# Side-chain substitutions in a minibinder against a Spo0A homolog

The target is a stage 0 sporulation protein A (Spo0A) homolog from Bacillota: MAIRVLVVDDAVFMRTVLKKMLVEDGYEVCGEAGNGLEAIKLAKELTPDVVTLDITMPEMDGVTALPKIMEVSPNSKVIMCSAMGQQPMVVEAIKNGAKDFIVKPFQKARVVQAIENVMSK

The starting design is a minibinder of 87 residues: SMEAIMNSVFYNLVELMKIIKKDEELSNTLLYLTIKLFAAETPKQKRKVIREIIALIDKAYEKAKEEHKPRLKQIRKEVKELLEMVN

The site centers on a target helix and a neighboring strand. Target residues P88, V90, V91, I94 and F101 form a hydrophobic surface, bordered by polar Q87 and charged E92, K95, K99 and D100. The starting binder faces it with F10, V14, M17, K18 and K21 from helix 1, and S27, N28, L31, T34, I35 and F38 from helix 2.

All structures and outcomes here are computational predictions, not laboratory measurements. Each candidate is made from and compared with the baseline, meaning the best design so far.

## 1. F10Y/Y32K/I54L

Binder F10 lies against target Q87, V90, V91 and F101, while Y32 in helix 2 and I54 in helix 3 have no consistent contact with the target. The combination is computed to be unfavorable, and the starting design remains the baseline.

The binder docks differently, with Y10 against target V91, E92 and K95, and K32 against F101. The added hydroxyl may suit the original hydrophobic site poorly, but its effect cannot be separated from the other substitutions.

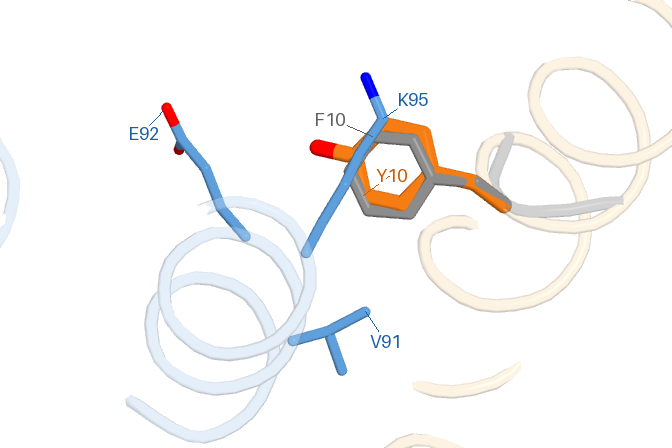
F10Y with target V91, E92 and K95, the old binder laid onto the new pose; in close-ups the old side chain is gray, the new one orange and target residues blue. These views use one predicted model apiece and draw its polar contacts as dashes; only those that persist from model to model count as bonds in the text.

## 2. S27Y/F38Y

Binder S27 hydrogen-bonds to target K95, and F38, farther along helix 2, rests on target Q87. With tyrosine at both positions, the modelled interaction gets much weaker.

No reliable binding arrangement emerges. A ring may be too large for the space serine occupies, although F38Y could also contribute.

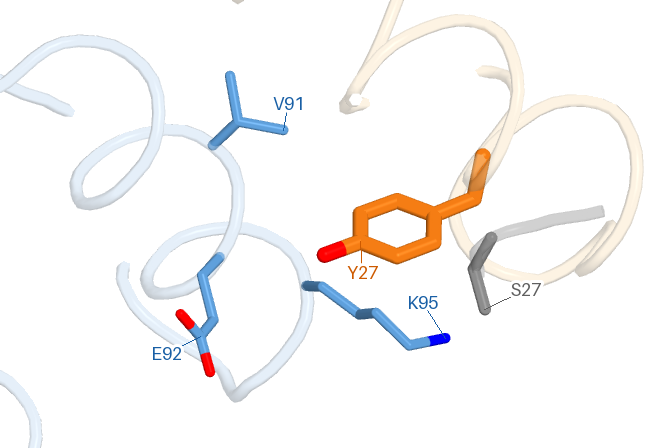
S27Y with target V91, E92 and K95.

## 3. F10Y/S27W/F38L

This candidate alters the binder's ring on the hydrophobic surface, its serine beside target K95 and its ring on target Q87. It is strongly disfavored by the calculation.

The binder cannot be placed with confidence, so there are no new contacts to interpret. Bulk at position 27 is again one suspect among several.

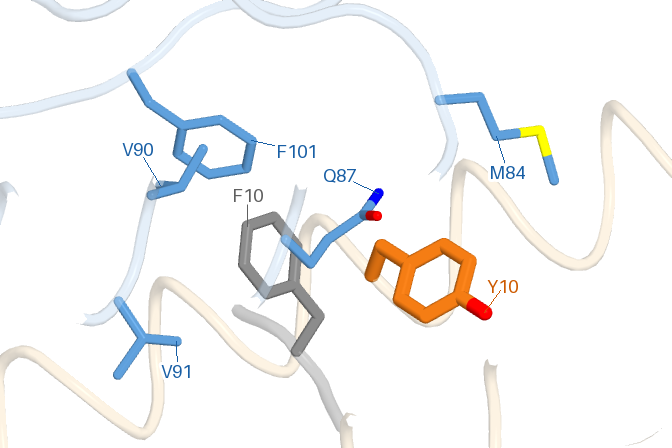
F10Y with target M84, Q87, V90, V91 and F101.

## 4. K21R

Binder K21, near the end of helix 1, leans on target K95 and sits close to the like charge of K99. Arginine here is computed to be favorable, and K21R enters the baseline.

R21 still lies against K95 and now hydrogen-bonds to its backbone, while binder F38 gains contact with target P88. Since the charge is unchanged, the likely advantage is arginine's longer reach and its guanidinium group, a good donor to backbone carbonyls.

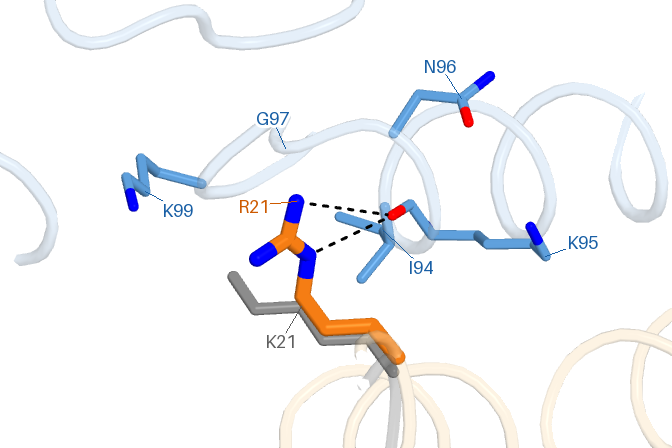
K21R with target I94, K95, N96, G97 and K99.

## 5. V14R

Binder V14 nestles against target I94 and F101. Replacing it with arginine makes the modelled interaction much weaker, so valine stays.

The prediction yields no dependable complex. A long, charged side chain probably fits badly here, and burying it would strip away water without supplying a polar partner.

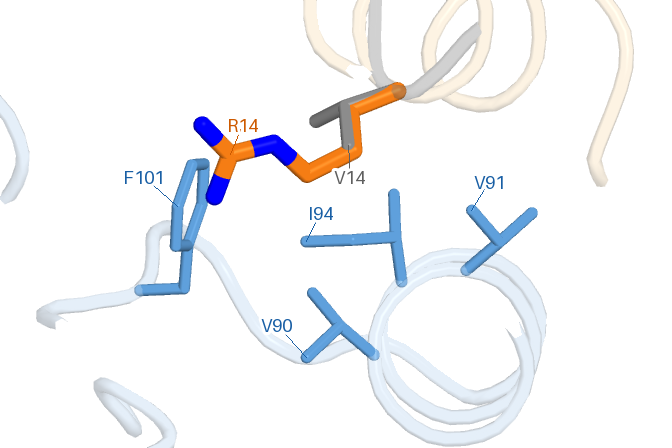
V14R laid onto the earlier design's pose, with target V90, V91, I94 and F101.

## 6. F10L/F38T

Binder F10 covers target Q87, V90, V91 and F101, and F38 covers Q87 and P88. Exchanging both rings for smaller side chains is computed to be highly unfavorable.

L10 keeps Q87 and F101 but loses the valines, and T38 retains only P88. New contacts, from binder E3 to target M84 and from binder L30 and L31 to target V91, do not compensate. Reduced packing is a plausible cause, at either position or both.

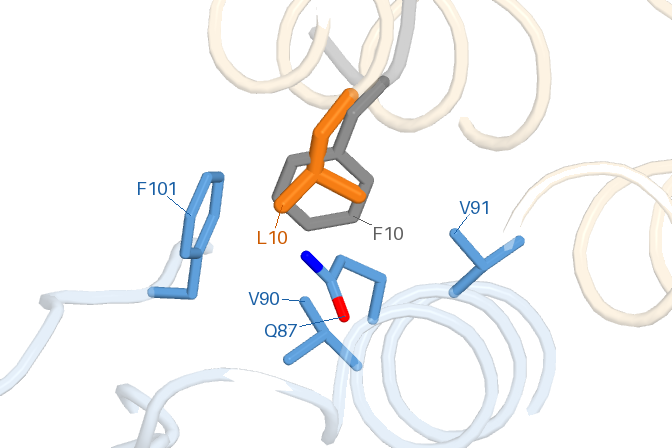
F10L with target Q87, V90, V91 and F101.

## 7. N28Y

In the current baseline, binder N28 only grazes target K95. Tyrosine in its place is strongly disfavored by the calculation.

The binder shifts to another orientation, with Y28 against target F101 and V103. The ring may suit that hydrophobic strand better than the charged area around K95. Even a lightly engaged position can change the whole predicted complex.

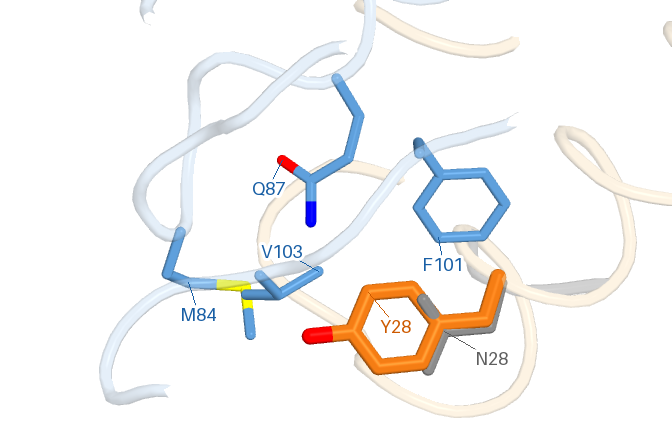
N28Y with target M84, Q87, F101 and V103, the old binder laid onto the new pose.

## 8. T34W

Binder T34 sits in helix 2 against target P88 and V91. With tryptophan there, the modelled interaction becomes far weaker.

No convincing docking is found. The helices probably approach too closely at this point to admit an indole ring.

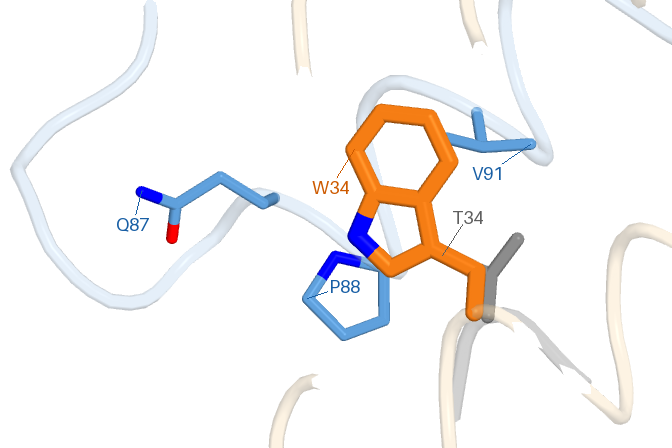
T34W with target Q87, P88 and V91.

## 9. F10S

Serine replaces the binder ring that spans target Q87, V90, V91 and F101. The modelled interaction is essentially unchanged, and the baseline keeps F10.

The binder adopts a different pose, in which S10 touches target K95. An alternative arrangement apparently makes up for the missing ring, so the result does not show that F10 is dispensable in the original one.

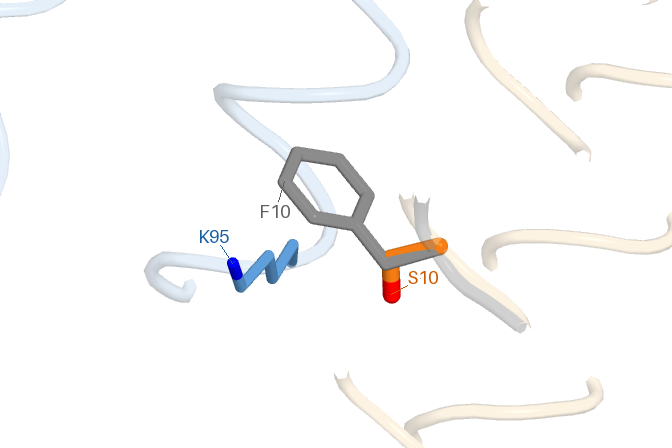
F10S with target K95, the old binder laid onto the new pose.

## 10. M17V/R21M/I35L

Binder M17 contacts target V91, I94 and K95, R21 hydrogen-bonds to the K95 backbone, and I35 brushes P88. Together, the substitutions are computed to be very unfavorable.

V17 keeps the same partners, L35 settles on P88, and binder K18 gains contact with target I94. M21 still touches K95 but cannot donate the hydrogen bond. That loss is the most visible explanation, though the shorter valine may also fill its space less well.

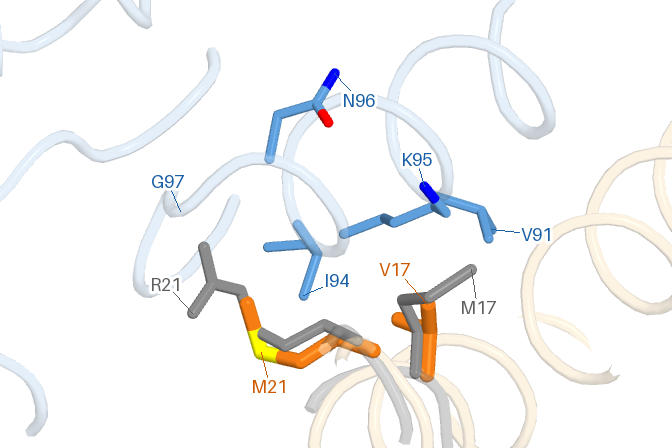
M17V and R21M with target V91, I94, K95, N96 and G97.

## 11. F10E/K18L/R21K

Along helix 1, binder F10 occupies the hydrophobic surface, K18 lies near the like charge of target K121, and R21 bonds to the target's K95 backbone. The calculation heavily disfavors this candidate.

Its placement on the target is uncertain. R21K undoes an earlier gain, and a charge at position 10 may be harder to accommodate than neutral serine. The role of K18L is unresolved.

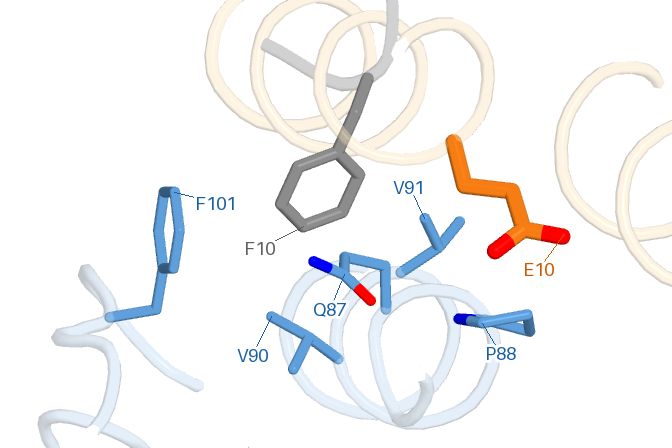
F10E with target Q87, P88, V90, V91 and F101.

## 12. N28D/F38Q/A39K

In helix 2, binder N28 makes marginal contact with target K95, F38 rests on Q87 and P88, and A39 has no persistent partner. The modelled interaction gets much stronger, and all three substitutions join the baseline.

D28 forms a salt bridge with target K95. Q38 hydrogen-bonds to the backbone of target G85 while still touching P88, and K39 makes no lasting contact. Elsewhere, binder K18 gains a salt bridge with target D100. Charge pairing at the rim is a likely source of the gain, but no substitution is tested alone.

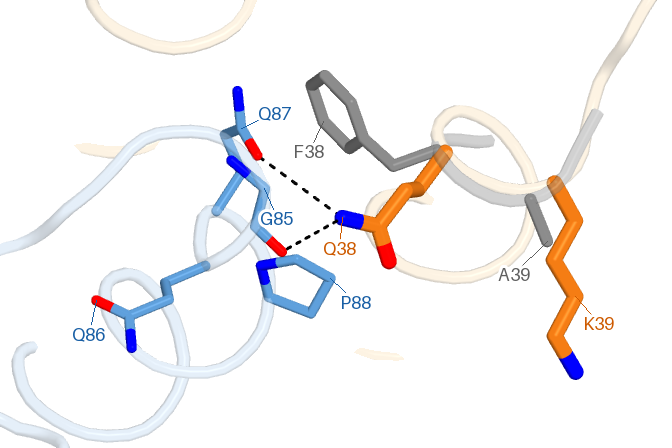
F38Q and A39K with target G85, Q86, Q87 and P88.

## 13. F10Y/R21F/I35V

Binder F10 holds its usual hydrophobic site, R21 now hydrogen-bonds to the backbone of target I94 and K95, and I35 lies on P88. This set is computed to be unfavorable and is not carried forward.

Y10 touches Q87 and P88 but leaves V90, V91 and F101. F21 only skims I94 and K95, and V35 loses P88. Binder S27 gains a hydrogen bond to target K95, which seems too little to offset the lost packing and backbone bonds.

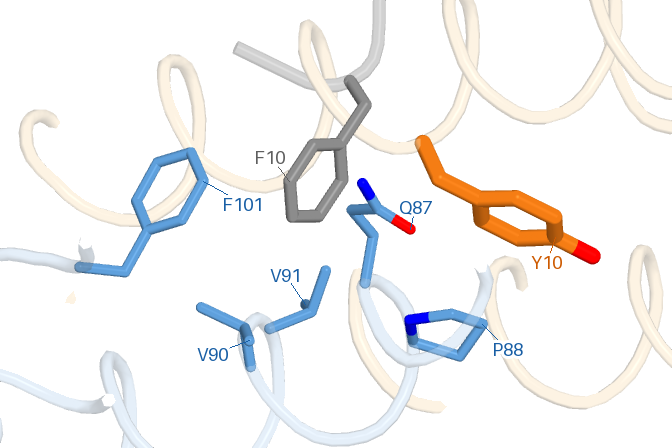
F10Y with target Q87, P88, V90, V91 and F101.

## 14. I35R/Q38F

Binder I35 and Q38 both touch target P88, and Q38 also bonds to the G85 backbone. The pair is favored by the calculation and becomes part of the baseline.

R35 makes a salt bridge with target E92, the restored F38 lies over Q87 and P88, and binder L31 gains contact with target V91. The new charge pair and packing together appear to outweigh the lost hydrogen bond.

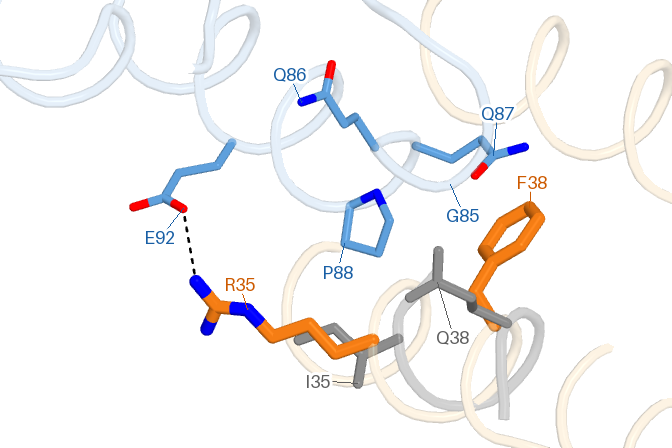
Q38F and I35R with target G85, Q86, Q87, P88 and E92.

## 15. E3H/L13P/R21H

In helix 1, binder E3 and L13 lightly touch target M84 and V91, respectively. R21 bonds to the backbone of target I94 and A98, lying against K95 and near the positive K99. The modelled interaction weakens sharply, and the baseline stands.

H3 has no stable partner, P13 just reaches Q87 and V91, and H21 grazes I94 and K95 without the backbone bonds. Binder F10 trades target V91 for V103, while binder M6 and V14 pick up M84 and V90, respectively. Histidine is probably too short to replace arginine, and proline may distort the helix.

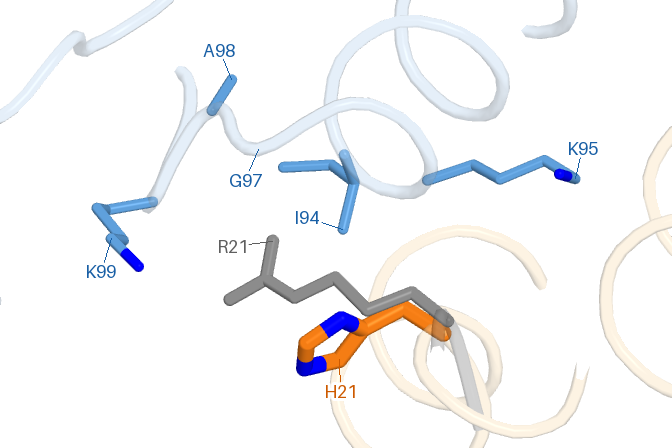
R21H with target I94, K95, G97, A98 and K99.

## 16. Y11I/V14W/T34W

Binder Y11 rests on target F101, V14 on I94 and F101, and T34 on P88 and V91. The candidate is computed to be strongly unfavorable.

No trustworthy pose results. T34W was already very costly alone in an earlier baseline and could suffice to explain this, so little can be concluded about Y11I or V14W.

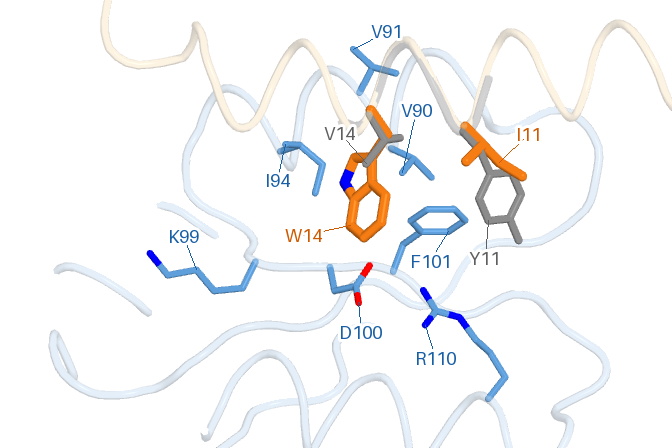
V14W and Y11I laid onto the earlier design's pose, with target V90, V91, I94, K99, D100, F101 and R110.

## 17. S27W

Binder S27 sits against target K95, next to the salt bridge made by binder D28. Tryptophan makes the modelled interaction much weaker, and serine is retained.

The binder has no well-defined position on the target. This single substitution supports the inference from candidates 2 and 3 that position 27 lacks room for a large ring.

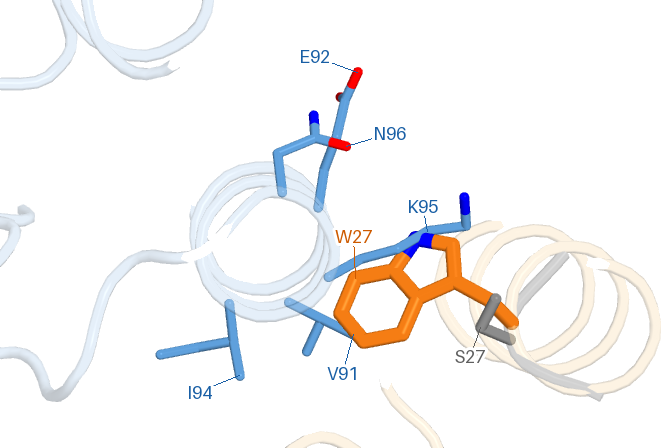
S27W laid onto the earlier design's pose, with target V91, E92, I94, K95 and N96.

## The resulting design and the target's preferences

The best design of the series is candidate 14: SMEAIMNSVFYNLVELMKIIRKDEELSDTLLYLTRKLFKAETPKQKRKVIREIIALIDKAYEKAKEEHKPRLKQIRKEVKELLEMVN

It differs from the start by K21R/N28D/I35R/A39K, position 38 having returned to phenylalanine. Its modelled interaction is much stronger than that of the starting design, and its interface is predicted with confidence.

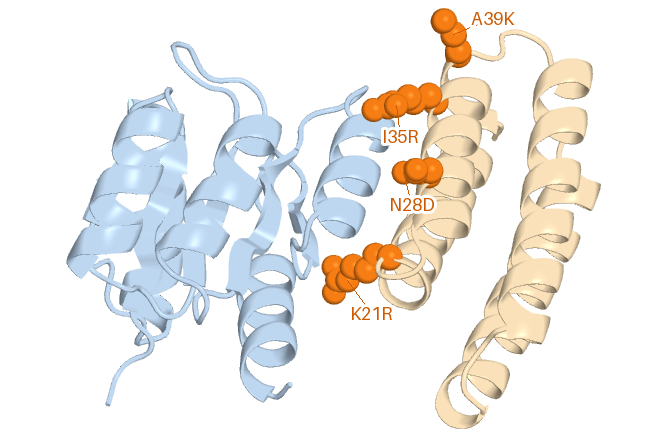
The final complex, with the target pale blue, the binder pale orange and side chains that differ from the start as orange spheres.

The predictions favor a closely fitted hydrophobic center. Binder F10, Y11, V14 and M17 cover target V90, V91, I94 and F101, while L31, T34 and F38 follow the target helix around P88 and V91. Phenylalanine at position 10 best preserves this packing, although serine fares similarly in another pose. Positions 14 and 34 appear to need compact side chains, and position 38 carries either phenylalanine or glutamine in favored candidates.

At the rim, the predictions favor arginine at binder position 21, donating hydrogen bonds to the backbone near the end of the target helix. They also favor designs with complementary charges: binder D28 with target K95, R35 with E92, and K18 with D100. Only K21R is shown to help on its own, and K39 has no evident interface role.

The calculations argue against arginine at position 14 and large aromatic rings at positions 27, 28 and 34. With less certainty, since these changes come in combinations, they also argue against giving up R21, putting a charge at position 10 or placing proline within helix 1.